# Antibody Fv variants against flagellar protein FlbD

The target is flagellar protein FlbD from Solirubrobacterales: MIELHKLSHEREPFRLNPDLVERVDASPDCHVTLTTGTRIAVCESVDEVIARIKAWRVEVLSEALRKSR

The starting Fv, with its heavy chain (HC) and light chain (LC) each numbered sequentially: VH: EVQLVESGGGLVQPGGSLRLSCAASGFTFSDYEMNWVRQAPGKGLEWVGEIDIPFFNGTTHYAESVKGRFTISRDDSKNSLYLQMNSLKTEDTAVYYCARPAASRTGGRTYLAGLDPWGQGTTVTVSS VL: DIVMTQTPLSLSVTPGQPASISCKSSQSLVDKNGVTLLNWVLQKPGQSPQRLIYEVSNRASGVPDRFSGSGSGTDFTLKISRVEAEDVGVYYCMQQYSAITFGQGTKLEIK

Structure prediction before any mutation:
């Protein structure tokens, strides 16, 4: 799960399964489009969202490699 | 082209009920949280409440002055926002506006940047 | 709730002269990334409110450059460098740091 923030008055945090992410773009606001077709406006930049998805996948792979040793 | 049009205002007695509607066009309504704002005669603007998008279960928040009496709902298939007003009081007399949040990018991040557009308003009068 | 206090509540200005409106919030409007969530709204006579300035100092589309916003933290100012007849209306500050609240409004008139 990665943490992102809603585009709302409290900028509330939420957790998202990055495996459901189809696309991240600025159109014009940063939107995360899910494989379900749902579009979510977030406060994060496109680069921040991408960096968090990458960090999650690195964390998961690193854990799996440690356990397989 | 982006428009919000309120309707359903009228005269109602204290303790009565009334349902307001807001018709949206020219944008993808389901992408936006939506707000109700009211203005009593000769007075300033007062936020009434908001409703989130369906992905976040349409969660609502209300000003304390209306909590428990007013209910915001939405029907995204009809591009419509609703305000159900129950147990109306004379101090609820106002013009009621629906409004969409605006957004702007600062340093690559996105933040709320006011309300735009606003509807033209619908008048509710609560009087004996 | 964040209380927004405007001064003055009424302002009468000779055309071509400057105007200044103050807005003070009961707590900081700065988020953890340094962005200040303070907006200005104009309601012209007989019209719906319209967006004027967002994030302290950014003019909305179509807003003339004689309008400027400034301030930080809890103290904010809207300035009109040369008031014109079309500027008549009520000016509200509005915060979006939390649940939206507005100032009382400042009525601008031409004398």
């Amino acid at each position: 799960m990665i943490e992102l923030h809603k585009l709302s008055h409290e900028r509330e945090p939420f957790r998202l399964n990055p495996d459901l992410v189809e696309r991240v773009d600025a159109s014009p606001d940063c939107h995360v489009t899910l494989t379900t077709g749902t579009r979510i406006a977030v406060c994060e930049s496109v680069d921040e969202v991408i960096a968090r998805i990458k960090a999650w996948r690195v964390e998961v792979l690193s854990e799996a490699l440690r356990k397989s040793r | 082209e982006v428009q919000l049009v309120e309707s359903g205002g009228g005269l109602v007695q204290p303790g009565g009920s009334l349902r307001l509607s807001c018709a949206a066009s020219g944008f993808t309504f389901s992408d936006y949280e939506m707000n109700w704002v009211r203005q009593a005669p000769g007075k300033g603007l007062e936020w009434v409440g908001e409703i989130d998008i369906p992905f976040f279960n349409g969660t609502t928040h209300y000003a304390e002055s209306v909590k428990g009496r007013f209910t915001i709902s939405r029907d995204d298939s009809k591009n419509s926002l609703y305000l159900q007003m129950n147990s109306l009081k004379t101090e609820d007399t106002a013009v009621y506006y629906c409004a969409r949040p605006a957004a702007s990018r600062t340093g690559g991040r996105t933040y709320l940047a006011g309300l735009d557009p606003w509807g033209q308003g619908t008048t509710v009068t609560v009087s004996s | 709730d964040i209380v927004m206090t405007q001064t003055p509540l009424s302002l009468s200005v000779t055309p071509g002269q400057p105007a200044s409106i103050s807005c003070k919030s009961s707590q900081s409007l700065v988020d953890k990334n340094g962005v200040t969530l303070l907006n200005w709204v104009l309601q012209k006579p007989g019209q719906s409110p319209q967006r004027l300035i967002y994030e302290v100092s950014n003019r909305a589309s179509g807003v003339p450059d004689r309008f400027s916003g400034s301030g930080s933290g809890t103290d904010f100012t809207l300035k009109i460098s040369r008031v014109e007849a079309e500027d008549v209306g009520v000016y509200y500050c509005m915060q979006q740091y939390s649940a939206i609240t507005f100032g009382q409004g400042t009525k601008l008139e031409i004398k």

All structures and binding effects here are model predictions, so experiments could show something different.

## Around FlbD R11, R39 and S45

The starting Fv is the first template, and candidate 1 changes I to M at HC position 53, G to H at HC position 108 and Y to F at LC position 97. Predicted affinity is lower. In the template, HC I53 only grazes FlbD R39, HC G108 brushes FlbD S45, and LC Y97 hydrogen-bonds to FlbD R11 through its backbone. The candidate yields no reliable complex, so contacts cannot explain the drop.

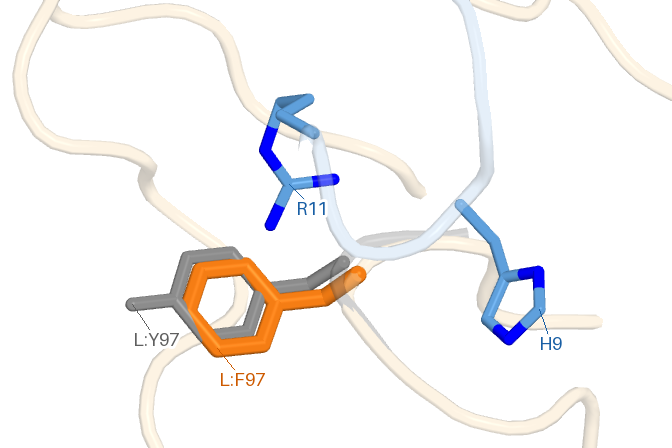
Y to F at LC position 97, with the old side chain gray, the new one orange, and FlbD H9 and R11 blue. In every panel, a dashed line is a polar contact in that particular model; the text goes by what most predictions agree on, which may be fewer bonds.

Candidate 2 combines G to T at HC position 108, Y to E at HC position 111 and D to R at LC position 31, and it underperforms badly in silico. HC Y111 originally rests against FlbD R11, with LC D31 just within reach. Losing the ring or bringing a positive charge near that arginine could hurt, but the new binding mode is too uncertain to tell.

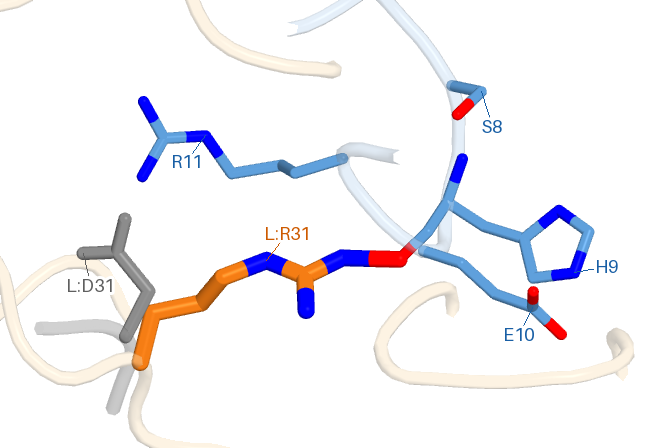
D to R at LC position 31, near FlbD S8, H9, E10 and R11.

With Y to V at HC position 111, L to D at LC position 37 and A to S at LC position 99, predicted affinity is much lower. In the template, LC L37 skims FlbD R11 and LC A99 skims FlbD H9. Removal of the HC Y111 ring is a suspect shared with candidate 2, although neither isolates it or gives a trustworthy structure.

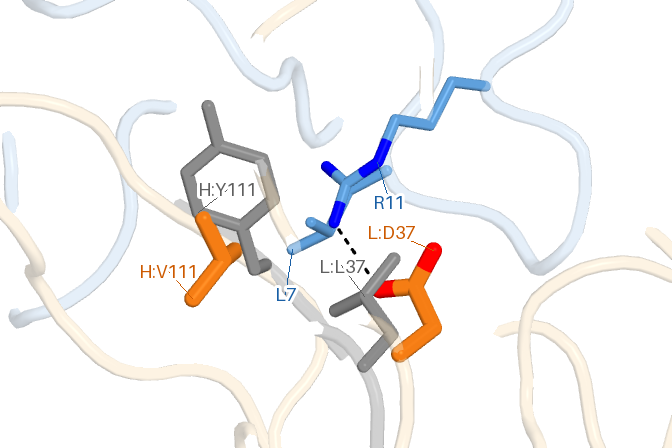
Y to V at HC position 111 and L to D at LC position 37, with FlbD L7 and R11.

Candidate 4 carries D to Q at HC position 31, G to Y at HC position 108 and Y to I at LC position 97. It underperforms the template by a wide margin in silico. Neutral glutamine cannot keep the salt bridge from HC D31 to FlbD R39, and tyrosine needs far more room than glycine. Both are only possible causes, since the Fv cannot be placed reliably.

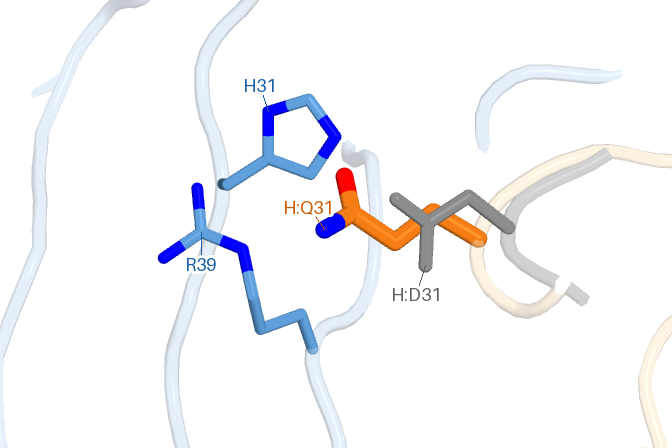
D to Q at HC position 31, beside FlbD H31 and R39.

## CDR-H3 and CDR-H2 along the FlbD strands

Candidate 5 changes only T to S at HC position 110. Predicted affinity is higher, and this becomes the template. Serine keeps threonine's packing against FlbD L7 and D29 and its main-chain hydrogen bond with FlbD C43, while adding a hydrogen bond to the backbone of FlbD C30. Nearby, HC A103 now meets FlbD D29, and HC R105 meets FlbD P28. Dropping the methyl group probably lets the hydroxyl turn toward the target backbone and the loop settle closer.

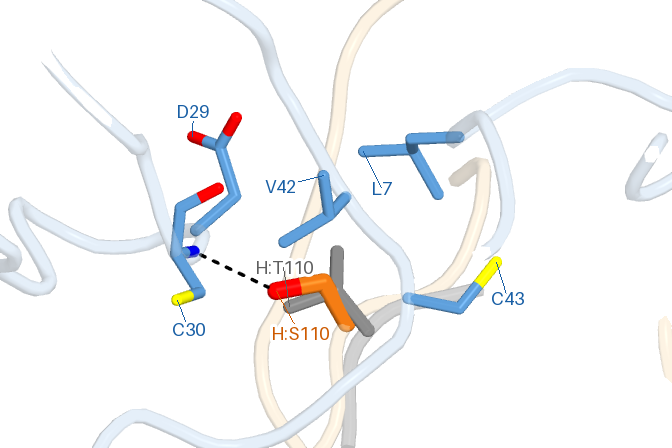
T to S at HC position 110, among FlbD L7, D29, C30, V42 and C43.

Next comes F to M at HC position 55, for which predicted affinity is far lower. Methionine touches the same FlbD residues, L34, T38 and I40, but a flexible chain may cover this largely nonpolar patch less well than a rigid ring. The effect also spreads: HC S110 loses its contact with FlbD D29 and its bond to FlbD C30.

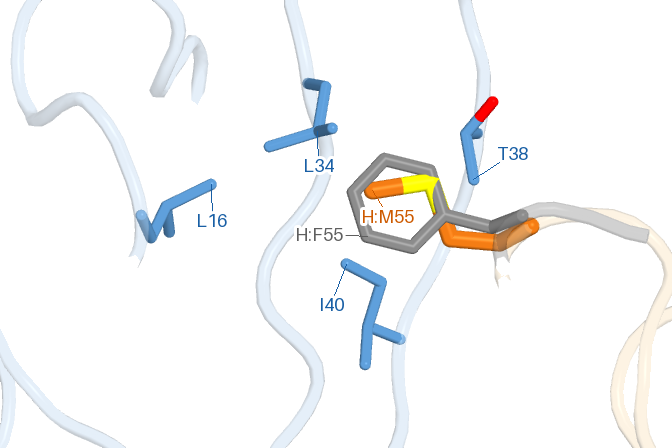
F to M at HC position 55, facing FlbD L16, L34, T38 and I40.

## The FlbD H9 loop and the flanks of CDR-H3

Candidate 7 brings D to F at HC position 31, E to T at HC position 50 and Y to W at LC position 97. In silico, it greatly underperforms. Both acids have partners in the template, where HC D31 pairs with FlbD R39 and HC E50 hydrogen-bonds to FlbD H9. Phenylalanine has no charge and threonine may be too short, though there is no dependable structure to check.

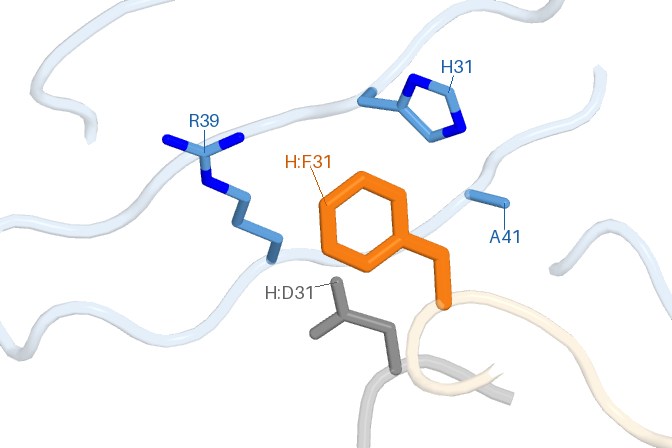
D to F at HC position 31, with FlbD H31, R39 and A41.

Pairing S to T at HC position 110 with L to I at HC position 112 leaves predicted affinity much lower. Threonine undoes the change that brought the bond to FlbD C30. HC L112 lies across FlbD L7, S8 and H9, where isoleucine, branching closer to the backbone, might fit less well. The complex is too uncertain to divide the blame.

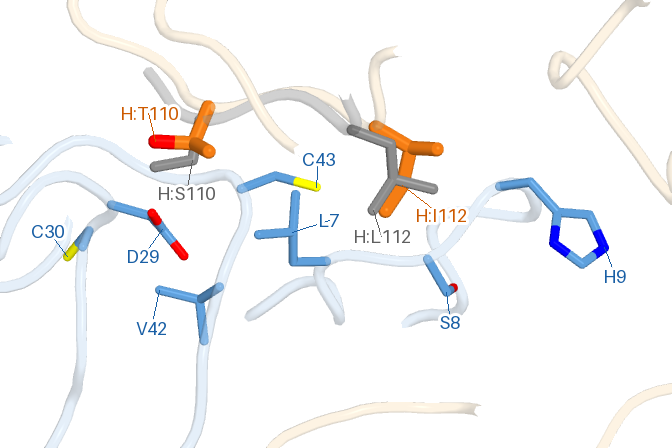
S to T at HC position 110 and L to I at HC position 112, with FlbD L7, S8, H9 and C30.

Candidate 9 has L to K at HC position 112 and L to I at LC position 37, and it underperforms heavily in silico. Lysine holds on to FlbD S8 but gives up L7 and H9. HC E33 and E50 also stop packing against FlbD S8 and H9, respectively. Since LC position 37 still just skims FlbD R11, the likelier cause is a charge in a spot suited to a nonpolar side chain.

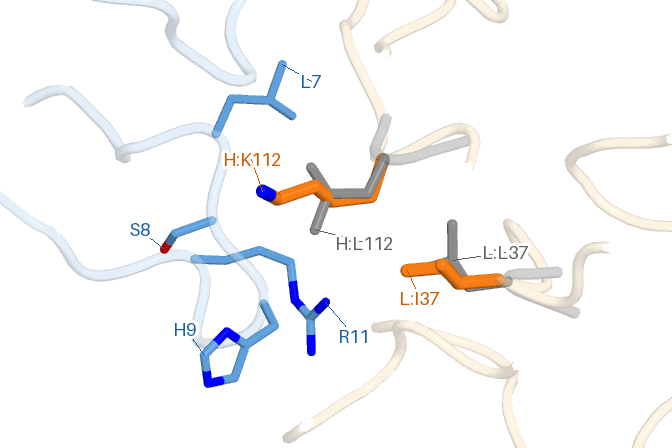
L to K at HC position 112 and L to I at LC position 37, with FlbD L7, S8, H9 and R11.

After R to Q at HC position 105 and A to S at LC position 99, predicted affinity is essentially unchanged, so the template stays. Glutamine still touches FlbD P28 and D29, but lacks arginine's reach to A26 and its bond to the P28 backbone. The backbone bond from LC position 99 moves from FlbD H9 to E10. LC Q96 gains a hydrogen bond to FlbD H9, as does LC S98 to FlbD E10, so gains and losses may cancel.

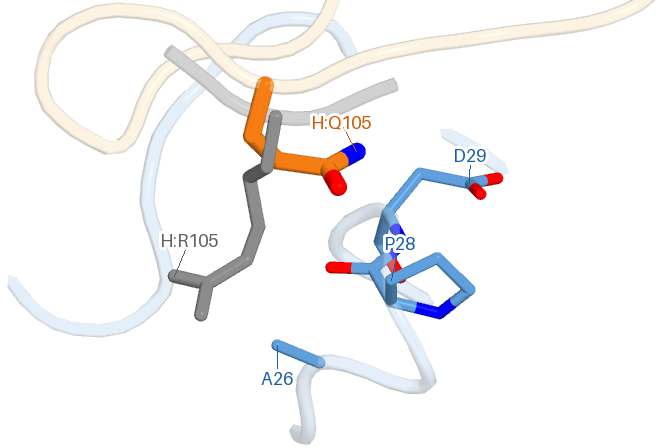
R to Q at HC position 105, next to FlbD A26, P28 and D29.

Candidate 11 changes R to F at HC position 109 and S to Q at LC position 98. Predicted affinity is sharply lower. HC R109 forms a salt bridge with E48 on the FlbD helix, despite the nearby positive charge of FlbD R52. Phenylalanine lies against FlbD C43 and E44 instead, while HC R105 loses packing and HC S110 loses its bond to FlbD C30. LC position 98 remains peripheral, which points to the HC change.

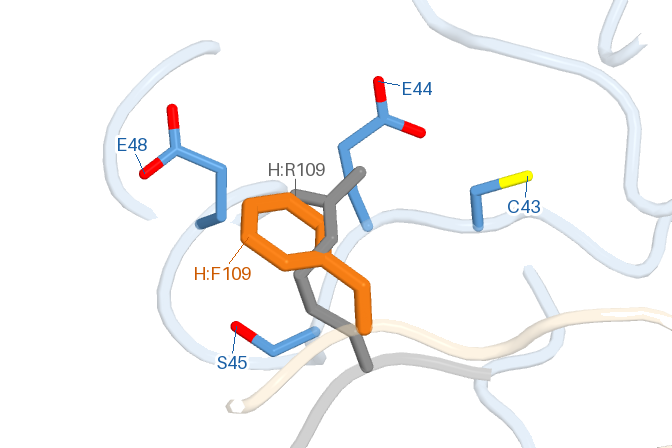
R to F at HC position 109, with FlbD C43, E44, S45 and E48.

## The surface around FlbD K6 and I40

On its own, E to D at HC position 33 performs about level with the template in silico and is not kept. The shorter acid trades packing against FlbD S8 for a salt bridge with FlbD K6. That lysine already pairs with HC D52, which may be why another acid adds little.

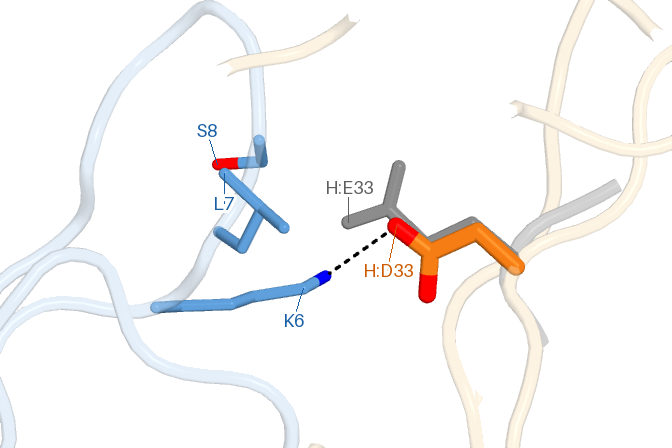
E to D at HC position 33, beside FlbD K6, L7 and S8.

Candidate 13 joins F to V at HC position 55 with L to F at HC position 112, and it underperforms severely in silico. Valine reaches FlbD T38 and I40 but no longer L34, whereas HC F112 keeps leucine's partners. The bond from HC S110 to FlbD C30 disappears again, along with some CDR-H3 packing. Candidate 6 suggests that losing the ring at HC position 55 could be enough, though the bulkier HC F112 may contribute.

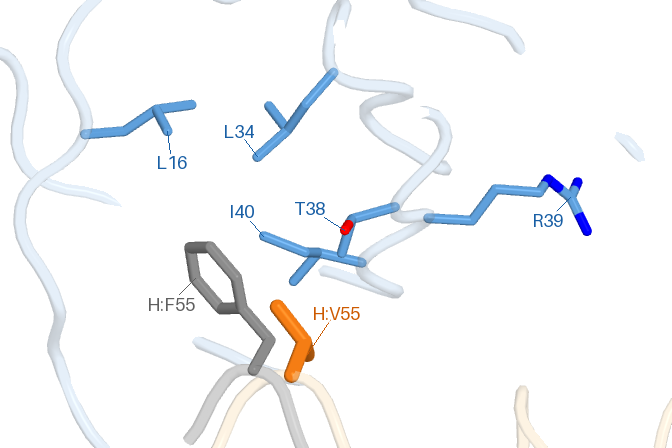
F to V at HC position 55, facing FlbD L16, L34, T38, R39 and I40.

For F to L at HC position 56, predicted affinity is far lower. The template's ring sits against FlbD K6, F14 and I40, and with leucine no convincing complex emerges. As this is the only change, hydrophobicity alone appears insufficient here, and the ring's size and flat face probably matter.

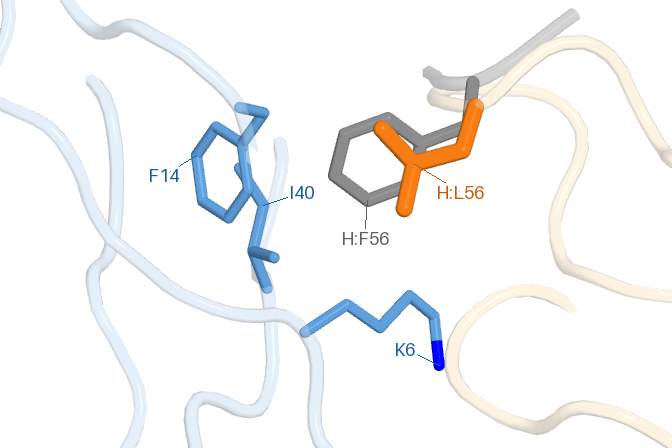
F to L at HC position 56, with FlbD K6, F14 and I40.

## CDR-L3 and the HC loops around FlbD H9 and D29

Candidate 15 changes Y to L at LC position 97 and I to P at LC position 100. It outperforms the template in silico and replaces it. LC L97 retains the hydrogen bond to FlbD R11, which comes from the binder's backbone and needs no tyrosine. Proline rests against FlbD H9, where isoleucine makes no lasting contact, and may also stiffen the loop. That favors proline as the explanation, although neither change is tested alone.

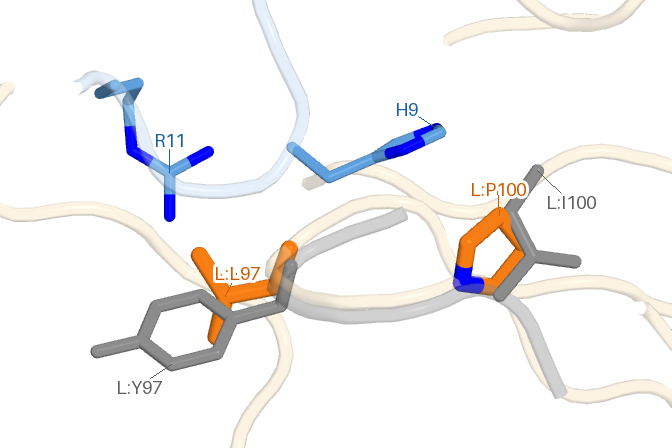
Y to L at LC position 97 and I to P at LC position 100, near FlbD H9 and R11.

Combining F to M at HC position 55, L to F at LC position 97 and P to L at LC position 100 gives much lower predicted affinity. The contacts do not explain it: each position keeps its partners, and LC A99 even gains a backbone bond to FlbD E10. Methionine at HC position 55 is costly by itself in candidate 6, so this result says little about the LC changes.

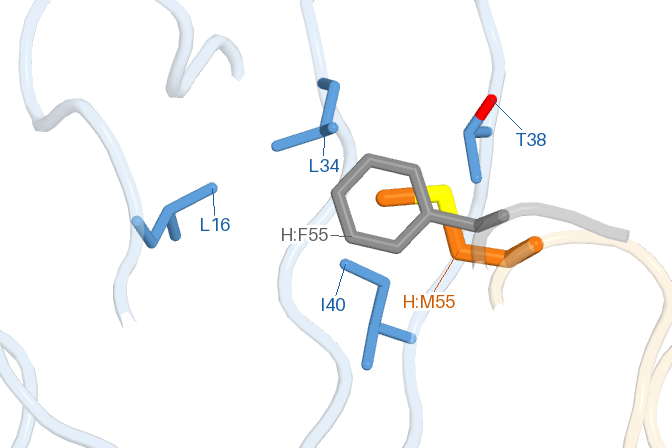
F to M at HC position 55, with FlbD L16, L34, T38 and I40.

Candidate 17 works within the HC, with D to E at position 52, A to W at position 103 and L to F at position 115. Predicted affinity is higher, making this the template. HC E52 keeps the salt bridge to FlbD K6 and adds packing against it, though it approaches the like charge of FlbD E12. Where alanine touches only FlbD D29, HC W103 also covers FlbD L7, H31 and A41. HC F115 reaches FlbD H9, which leucine does not steadily do. The added contact surface plausibly outweighs some packing lost by HC R105 and S110, but no single change can take the credit.

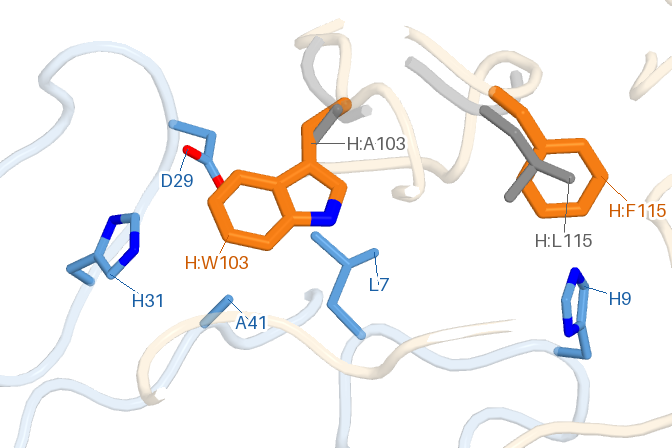
A to W at HC position 103 and L to F at HC position 115, with FlbD L7, H9, D29, H31 and A41.

Candidate 18, also within the HC, has W to P at position 103, R to Q at position 105 and S to T at position 110. It underperforms by a large margin in silico. Proline keeps only the contact with FlbD D29, glutamine bonds to the backbone of FlbD P28 instead of A26, and threonine lacks the bond to FlbD C30. Glutamine is tolerated in candidate 10, so the other two changes are the stronger suspects.

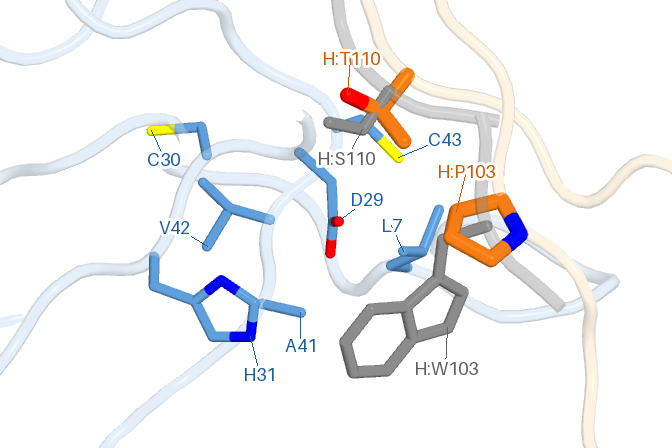
S to T at HC position 110 and W to P at HC position 103, with FlbD L7, D29, C30, H31 and A41.

## The whole interface

Candidate 17 is the best overall, with predicted affinity far higher than that of the starting Fv. It carries forward HC E52, W103, S110 and F115, together with LC L97 and P100.

Its sequence: VH: EVQLVESGGGLVQPGGSLRLSCAASGFTFSDYEMNWVRQAPGKGLEWVGEIEIPFFNGTTHYAESVKGRFTISRDDSKNSLYLQMNSLKTEDTAVYYCARPAWSRTGGRSYLAGFDPWGQGTTVTVSS VL: DIVMTQTPLSLSVTPGQPASISCKSSQSLVDKNGVTLLNWVLQKPGQSPQRLIYEVSNRASGVPDRFSGSGSGTDFTLKISRVEAEDVGVYYCMQQLSAPTFGQGTKLEIK

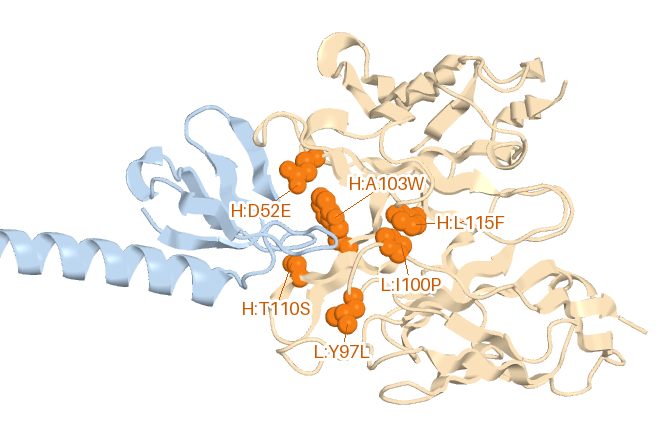
The final complex, with FlbD pale blue, the Fv pale orange and side chains that differ from the start as orange spheres.

The predictions favor aromatic rings at HC positions 55 and 56, covering the FlbD surface around F14, L34 and I40. They also favor serine over threonine at HC position 110, where a small hydroxyl side chain can bond to the backbone of FlbD C30. These preferences rest on single changes and are the firmest.

Combined changes suggest a broad ring at HC position 103, leucine at HC position 112, and nonpolar packing around FlbD H9 from HC F115 and LC P100, alongside hydrogen bonds from HC E50 and LC Q96. The favored charges complement the target: acids at HC positions 31 and 52 for FlbD R39 and K6, and arginine at HC position 109 for FlbD E48. LC positions 97 and 99 contribute through their backbones.

The predictions argue against replacing either CDR-H2 phenylalanine with a nonaromatic side chain, and more tentatively against removing HC Y111, placing a charge at HC position 112 or breaking the existing salt bridges.